Single substitutions in a nanobody designed against dynein light chain

The target was a eukaryotic dynein light chain, with the sequence: MSEELQQESVDITSAALEKFTIEKDIAAQIKKEFDRRHGPTWHVVVGKNFGSYVTHETKHFIYFYVGSLAILIWKS

The starting nanobody, numbered sequentially along its chain like the target, was: QVQLVESGGGLVQAGGTLKLSCAASGSSLIFKYAAWYRQAPGKQRELVASIRGSGGTKYADSVKGRFTISKDNAENTLYLRMNSLKPEDTAVYYCKALIESYDPPYLYWGQGTQVTVSS

Predicted starting complex, target first:
């Protein structure tokens, strides 16, 4: 994940968490903002307990926690 | 668990200087990304300055040339030096950091420190 995208992931996720509490709404907001800023197609999962197996463009993947909430963002 | 604690806020006259600190508790911490945000009453929180793990920095237009973000990896501390302060800089200032002490990394933020700039 590029450092620029790390910065944006934190900013966009923080804003989404201020506005929404339901995981799917948080994910939708993050995806919409990434698609708007960087073009399609971004994918987002927000949840507490999930496995993932994805294919992504090089350096276009980030996975981090905010409390117990896991945030997964990637571009394919 | 890592905790972020801000300090250095206070009341200052316009044109003055403050230095904010954000200390992270713990050992073996890697800052992937860190930033200062601010929120004035009734306003949305806004990004003020950020610093990448590589050391690259970014600033909001409203603070360019006046504010400087830095970090001290040995002390696990993020700094914001604020010069030429204006009344519109009055806000609660928060640090946020994406820290890799676990895998995957965690986003932490502090409780904030009040900065009040009087004319």
């Amino acid at each position: 994940m590029s450092e620029e995208l790390q910065q944006e992931s934190v900013d966009i996720t923080s804003a989404a968490l201020e506005k929404f509490t339901i995981e799917k709404d948080i994910a939708a907001q993050i995806k919409k903002e990434f698609d708007r800023r960087h073009g399609p197609t971004w994918h987002v999962v927000v949840g507490k307990n999930f496995g993932s197996y994805v294919t992504h463009e090089t350096k276009h993947f980030i996975y981090f926690y905010v409390g117990s909430l896991a945030i997964l963002i990637w571009k394919s | 668990q890592v905790q972020l604690v801000e300090s250095g806020g206070g009341l200052v006259q316009a044109g003055g200087t403050l230095k904010l600190s954000c200390a992270a508790s713990g050992s073996s911490l890697i800052f992937k990304y860190a930033a200062w945000y601010r929120q004035a009453p009734g306003k949305q929180r806004e990004l003020v300055a950020s610093i990448r793990g590589s050391g690259g920095t970014k600033y909001a237009d409203s603070v360019k040339g006046r504010f400087t973000i830095s970090k001290d990896n040995a002390e696990n501390t993020l700094y914001l030096r604020m010069n030429s302060l204006k009344p519109e800089d009055t806000a609660v200032y928060y640090c946020k950091a994406l820290i890799e002490s676990y895998d995957p990394p965690y986003l932490y933020w502090g409780q904030g420190t009040q900065v009040t700039v009087s004319s």

All structures and outcomes here were computed rather than measured, and each effect came from comparing the predicted interfaces of two designs.

1. Changing the binder's Leu98 to Val, in CDR3, gave a design that came out behind the starting nanobody in the prediction. Leucine had rested against the target's Val10, on a helix, and Phe64, on a strand. The shorter, branched valine may have been unable to span this hydrophobic patch, although the variant could not be placed reliably enough to tell. The starting design remained the running best.

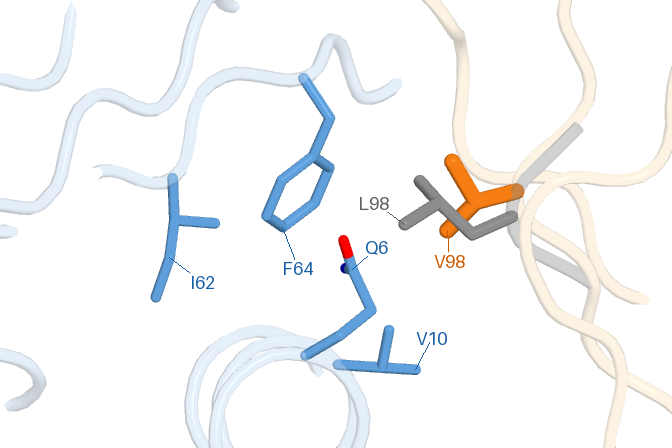
Leu98 to Val beside target Gln6, Val10, Ile62 and Phe64, with the old side chain gray, the new one orange and the target's residues blue. Each close-up shows one of several predicted models, with close polar atoms joined by dashes; the discussion ignores those that don't recur across predictions.

2. Tyr106 to Phe, also in CDR3, left the prediction essentially unchanged. Both rings lay against the target's Tyr65, which suggests that the ring made the contact and the hydroxyl added little. Tyrosine was retained.

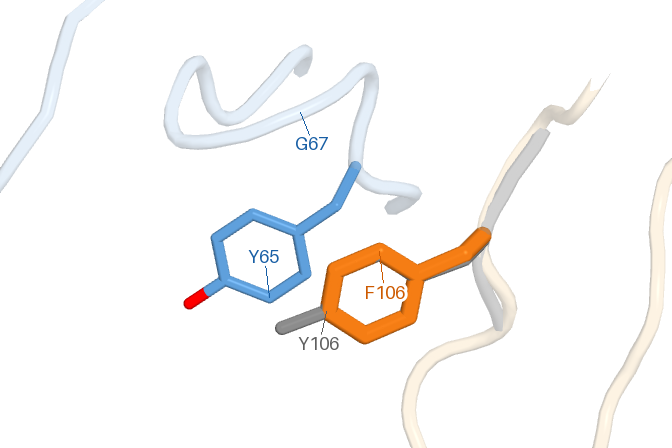
Tyr106 to Phe, shown with target Tyr65 and Gly67.

3. With Arg52 to Phe in CDR2, the design was predicted to bind far better. Arginine had lain against the target's Glu3 and formed salt bridges with Glu3 and Glu4. Phenylalanine gave up the charge pairing but covered both Glu3 and Gln7. Elsewhere, the binder's Leu47 came into contact with target Gln7, while its Ser54 lost a backbone hydrogen bond to Glu3. Exposed salt bridges compete with water, so a flat ring seated on the helix may have been worth more. This design became the running best.

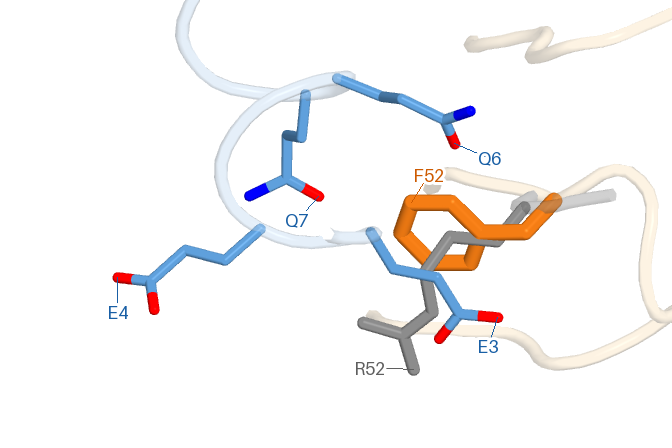
Arg52 to Phe, shown with target Glu3, Glu4, Gln6 and Gln7.

4. Pro105 to Ile, in CDR3, came out ahead in the prediction. The backbone hydrogen bond between this position and the target's Tyr65 survived, and isoleucine added a side-chain contact with target Phe64. The binder's Leu98 also reached target Gln6. Isoleucine suits an extended backbone, and it plausibly enlarged the hydrophobic contact while preserving the pairing with the target strand. The substitution joined Phe52 in the running best.

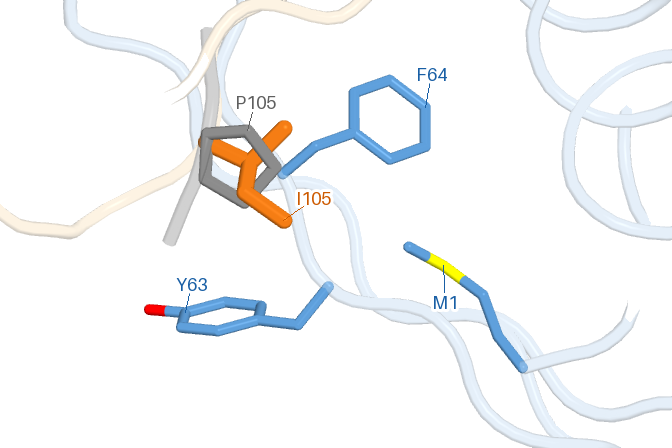
Pro105 to Ile, shown with target Met1, Tyr63 and Phe64.

5. Replacing Tyr33 with Phe in CDR1 gave a design predicted to bind worse than the running best. Either ring sat against the target's Gln6, Gln7 and Val10, so the contacts did not explain the loss of ground. Tyrosine stayed.

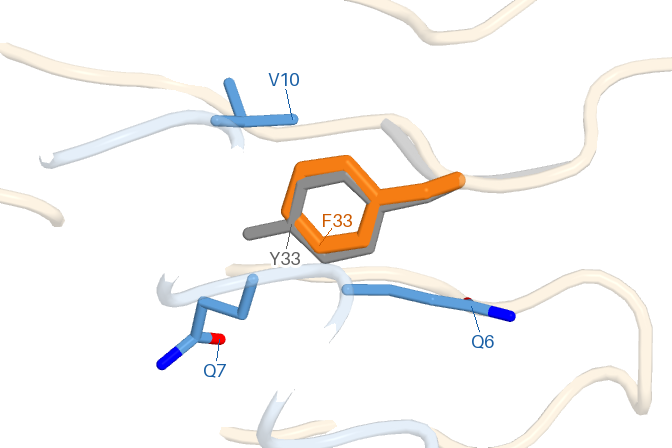
Tyr33 to Phe, shown with target Gln6, Gln7 and Val10.

6. Lys32 to Leu, in CDR1, finished level with the running best in the prediction. Lysine had only grazed the target's Gln6, and leucine brushed Gln6 and Met1. Such glancing contact probably made the choice between a charged and a hydrophobic side chain unimportant. The substitution was not kept.

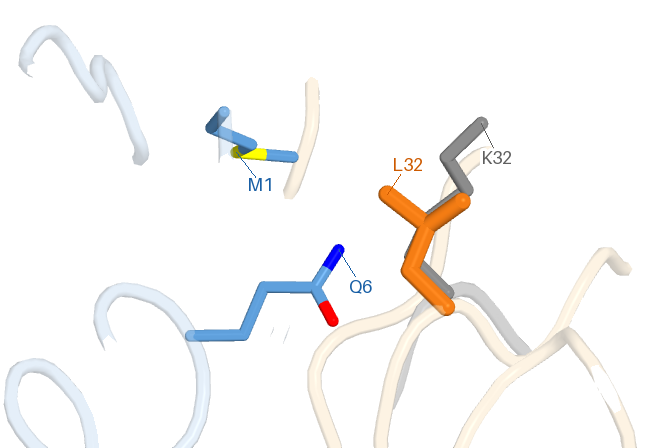
Lys32 to Leu, shown with target Met1 and Gln6.

7. Predicted binding hardly moved when Ser54 was changed to Asp in CDR2. Serine had formed a hydrogen bond with the target's Glu3, whereas aspartate placed a negative charge near that acidic residue. Neither the lost bond nor the possible repulsion had an evident cost, perhaps because water could screen the charges at this end of the helix. Serine was retained.

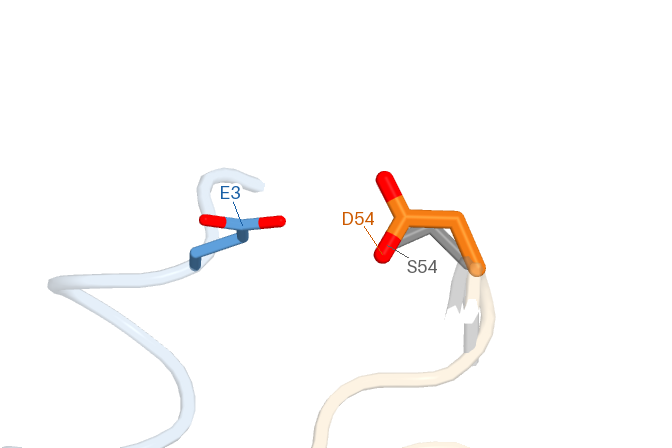
Ser54 to Asp, shown with target Glu3.

8. Ser50 to Asn, in CDR2, came out behind in the prediction. Asparagine preserved serine's hydrogen bond to the target's Gln7. However, the binder's framework residue Tyr37 lost its hydrogen bond to target Asp11, and a new contact between binder Leu107 and target Thr13 did not compensate. The larger side chain may have shifted the helix against the nanobody, and it was discarded.

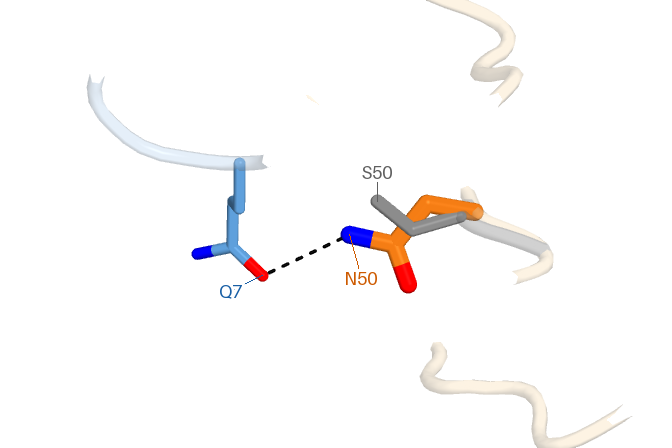
Ser50 to Asn, shown with target Gln7.

9. The design carrying Phe52 to Leu was predicted to bind far worse. Leucine still touched the target's Glu3, as phenylalanine did in the running best, but the binder's Lys96 no longer lay against target Ser14. Hydrophobicity alone appeared insufficient at position 52, where the breadth and flatness of the ring may have helped to seat the helix. Phenylalanine stayed.

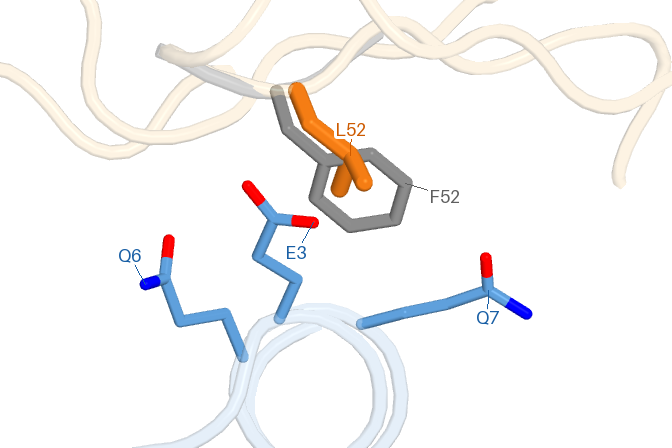
Phe52 to Leu, shown with target Glu3, Gln6 and Gln7.

10. Lys96 to Asn, in CDR3, fell behind the running best in the prediction. Lysine had stretched along the target's Val10 and Ser14 and formed a hydrogen bond with Ser14, while the shorter asparagine only skimmed Val10. The binder's Trp109 took over the contact and hydrogen bond with Ser14 but left target Val66, and binder Leu98 lost touch with target Gln6. The reach of lysine seemed to support the surrounding contacts, and it was retained.

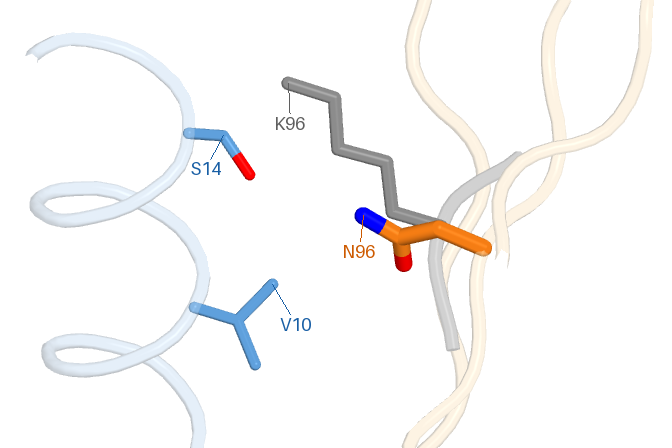
Lys96 to Asn, shown with target Val10 and Ser14.

11. Changing Ile105 to Lys put the design far behind in the prediction. Isoleucine had combined contact with the target's Phe64 and a backbone hydrogen bond to Tyr65. No dependable binding arrangement emerged for the lysine variant, so its contacts were unknown. A flexible, charged side chain may have been a poor partner for the aromatic surface, and isoleucine was kept.

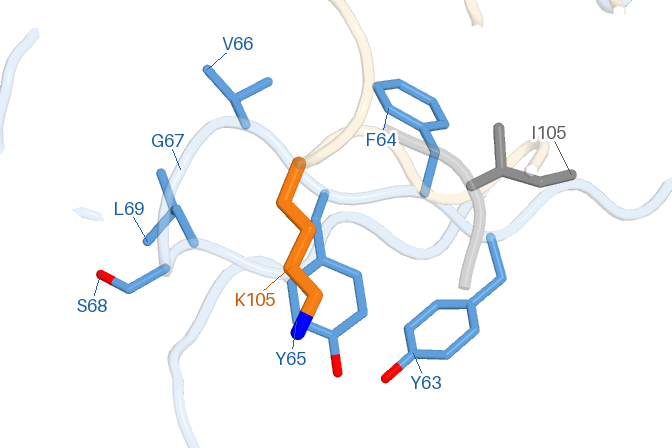
Ile105 to Lys, with the variant laid onto the earlier design's pose, beside target residues including Tyr63, Phe64, Tyr65 and Val66.

12. Phe52 to Lys was predicted to bind far worse than the running best. Lysine maintained contact with the target's Glu3 and added a salt bridge to it. The binder's Tyr37 and Leu107 gained contacts with target Val10 and Thr13, respectively, but its Ser50 lost the hydrogen bond to target Gln7. A complementary charge apparently could not replace the ring, and the substitution was dropped.

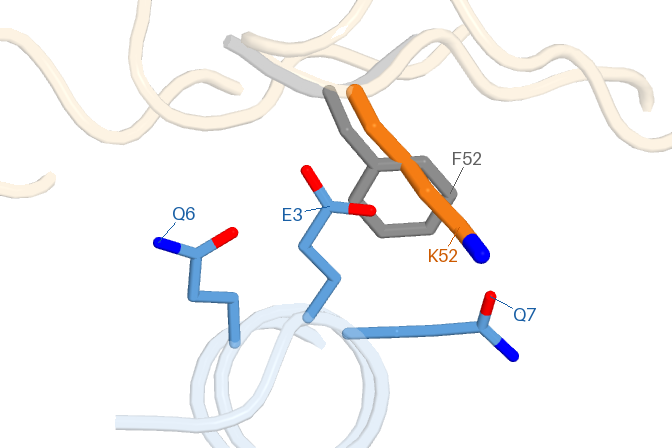
Phe52 to Lys, shown with target Glu3, Gln6 and Gln7.

13. With Ser50 to Lys, the design came out far behind in the prediction. Serine had formed a hydrogen bond with the target's Gln7, whereas the lysine variant could not be positioned on the target with any certainty. As with asparagine, lack of room was a plausible cause, though one the contacts could not confirm. The running best was unchanged.

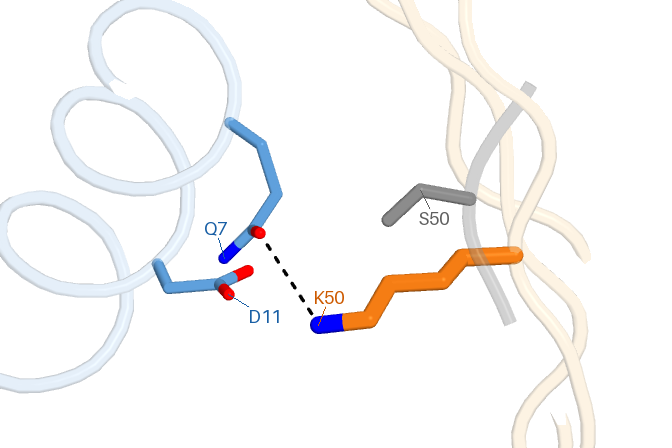
Ser50 to Lys, shown with target Gln7 and Asp11.

14. Ser50 to Thr also gave a design predicted to bind far worse. The hydrogen bond to the target's Gln7 persisted, but the binder's Lys96 no longer lay along target Val10 and Ser14, and its Leu98 drew away from target Gln6. Even one extra methyl group may have been enough to unsettle the helix. Every replacement tried here was larger than serine, which was retained.

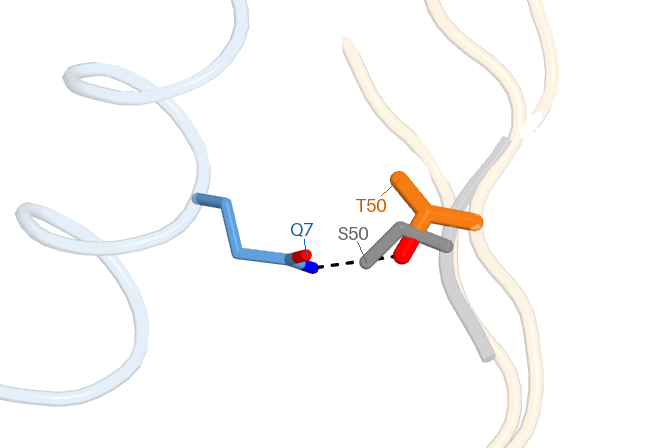
Ser50 to Thr, shown with target Gln7.

15. Substituting Lys96 with Gln left the design far behind in the prediction. Glutamine kept the contact with the target's Val10 and the hydrogen bond to Ser14, but no longer rested against Ser14. As in the asparagine variant, the binder's Trp109 lost target Val66. Both results pointed to the length or charge of lysine, although the contacts did not explain why glutamine cost more than asparagine. Lysine stayed.

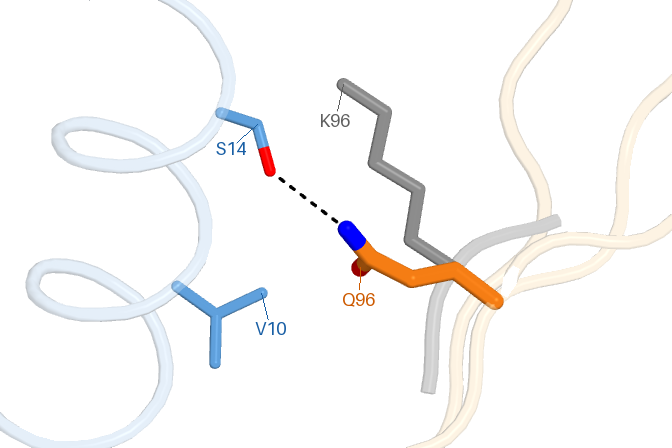
Lys96 to Gln, shown with target Val10 and Ser14.

16. Pro104 to Arg, in CDR3, was predicted to bind better than the running best. Both residues lay against the target's Tyr65, and the binder's Leu107 gained a contact with target Thr13. Arginine can lay its long chain and flat, charged end over an aromatic ring, and removing proline may also have let the loop settle, but the contacts did not separate these possibilities. The substitution was carried forward with Phe52 and Ile105.

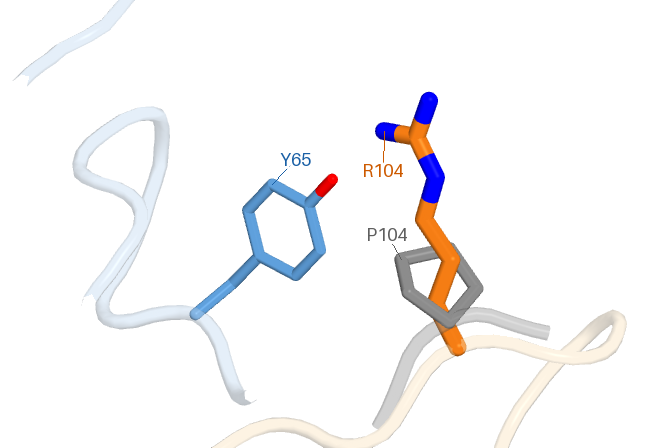
Pro104 to Arg, shown with target Tyr65.

17. Gly56 to Ser, in CDR2, made no appreciable difference to the prediction. Glycine had no lasting contact with the target, whereas serine formed a hydrogen bond with target Glu3. An exposed bond may gain little over one made with water, consistent with the result at position 54. Glycine was retained.

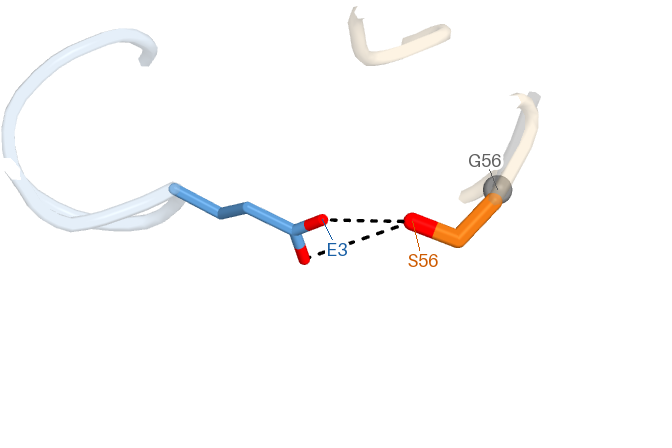
Gly56 to Ser, shown with target Glu3.

18. The design with Gly53 to Ser, also in CDR2, was on a par with the running best in the prediction. Neither residue engaged the target consistently, which probably explained the tolerance. The substitution was not kept.

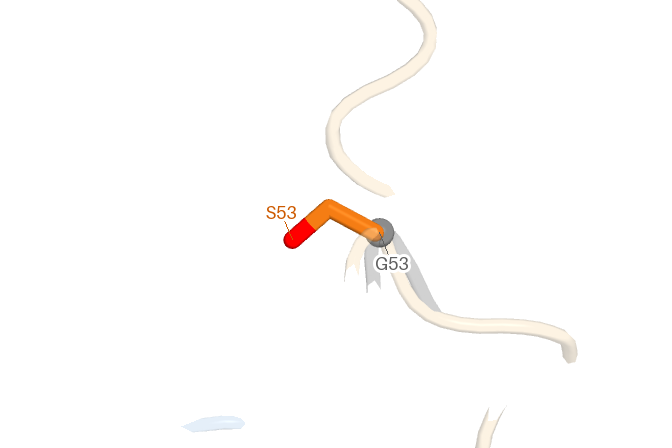
Gly53 to Ser, with no target residue close enough to be drawn.

19. Returning Phe52 to Arg, now alongside Arg104 and Ile105, gave a design predicted to bind worse. Arginine kept the contact with the target's Glu3 and restored a salt bridge to it. However, the hydrogen bonds from binder Tyr37 to target Asp11 and from binder Ser50 to target Gln7 disappeared. The ring again seemed to seat the helix better than a charge did, and phenylalanine remained.

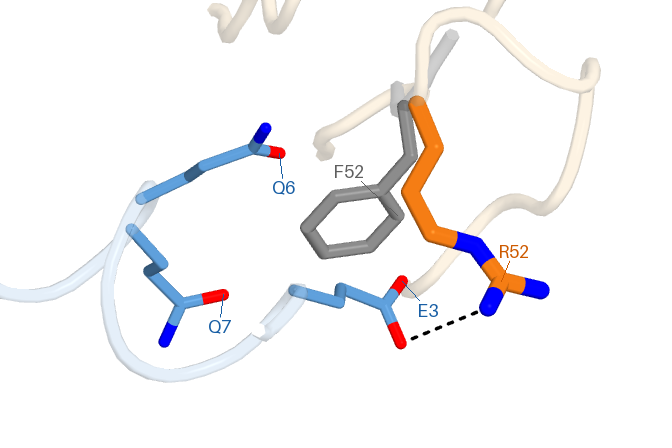
Phe52 to Arg, shown with target Glu3, Gln6 and Gln7.

The best design overall combined Arg52 to Phe, Pro105 to Ile and Pro104 to Arg. It was predicted to bind far better than the starting nanobody, with a confidently modelled interface, and its sequence was: QVQLVESGGGLVQAGGTLKLSCAASGSSLIFKYAAWYRQAPGKQRELVASIFGSGGTKYADSVKGRFTISKDNAENTLYLRMNSLKPEDTAVYYCKALIESYDRIYLYWGQGTQVTVSS

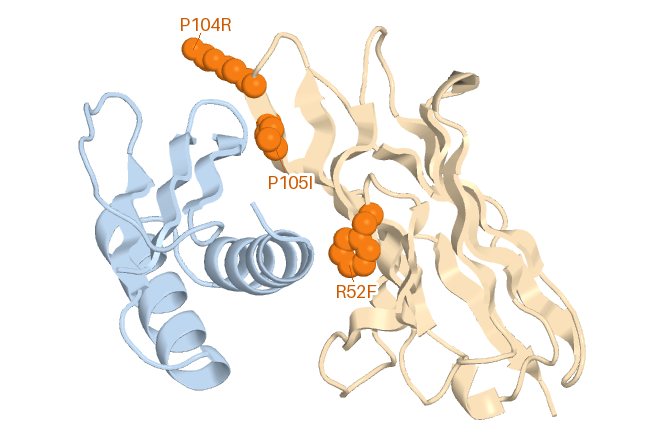
The whole final complex, with the target pale blue, the binder pale orange and the side chains that differ from the start as orange spheres.

Taken together, the predictions favored a binder that held both the target's first helix and its strand around Phe64 to Val66. Along the strand, they favored hydrophobic CDR3 side chains, with Leu98 and Leu107 bridging target Val10 and Phe64, Ile105 against Phe64, and framework Trp109 against Val66. The backbones of binder residues 105 and 107 paired with target Tyr65, which was also flanked by Arg104 and an aromatic residue at 106.

Along the helix, the predictions favored Phe52 over target Glu3, Tyr33 against Gln6, Gln7 and Val10, a small serine at 50 bonded to Gln7, and the long Lys96 reaching Ser14. The framework residues Leu47, Tyr37 and Arg45 met target Gln7, Asp11 and Glu18, respectively, but were never varied. The substitutions tried at binder positions 32, 53, 54 and 56 mattered little. The changes to avoid, on these predictions, were enlarging residue 50, shortening 96 or 98, removing the hydroxyl of Tyr33, placing lysine at 105, and trading the ring at 52 for leucine or a positive charge, even one that formed a salt bridge.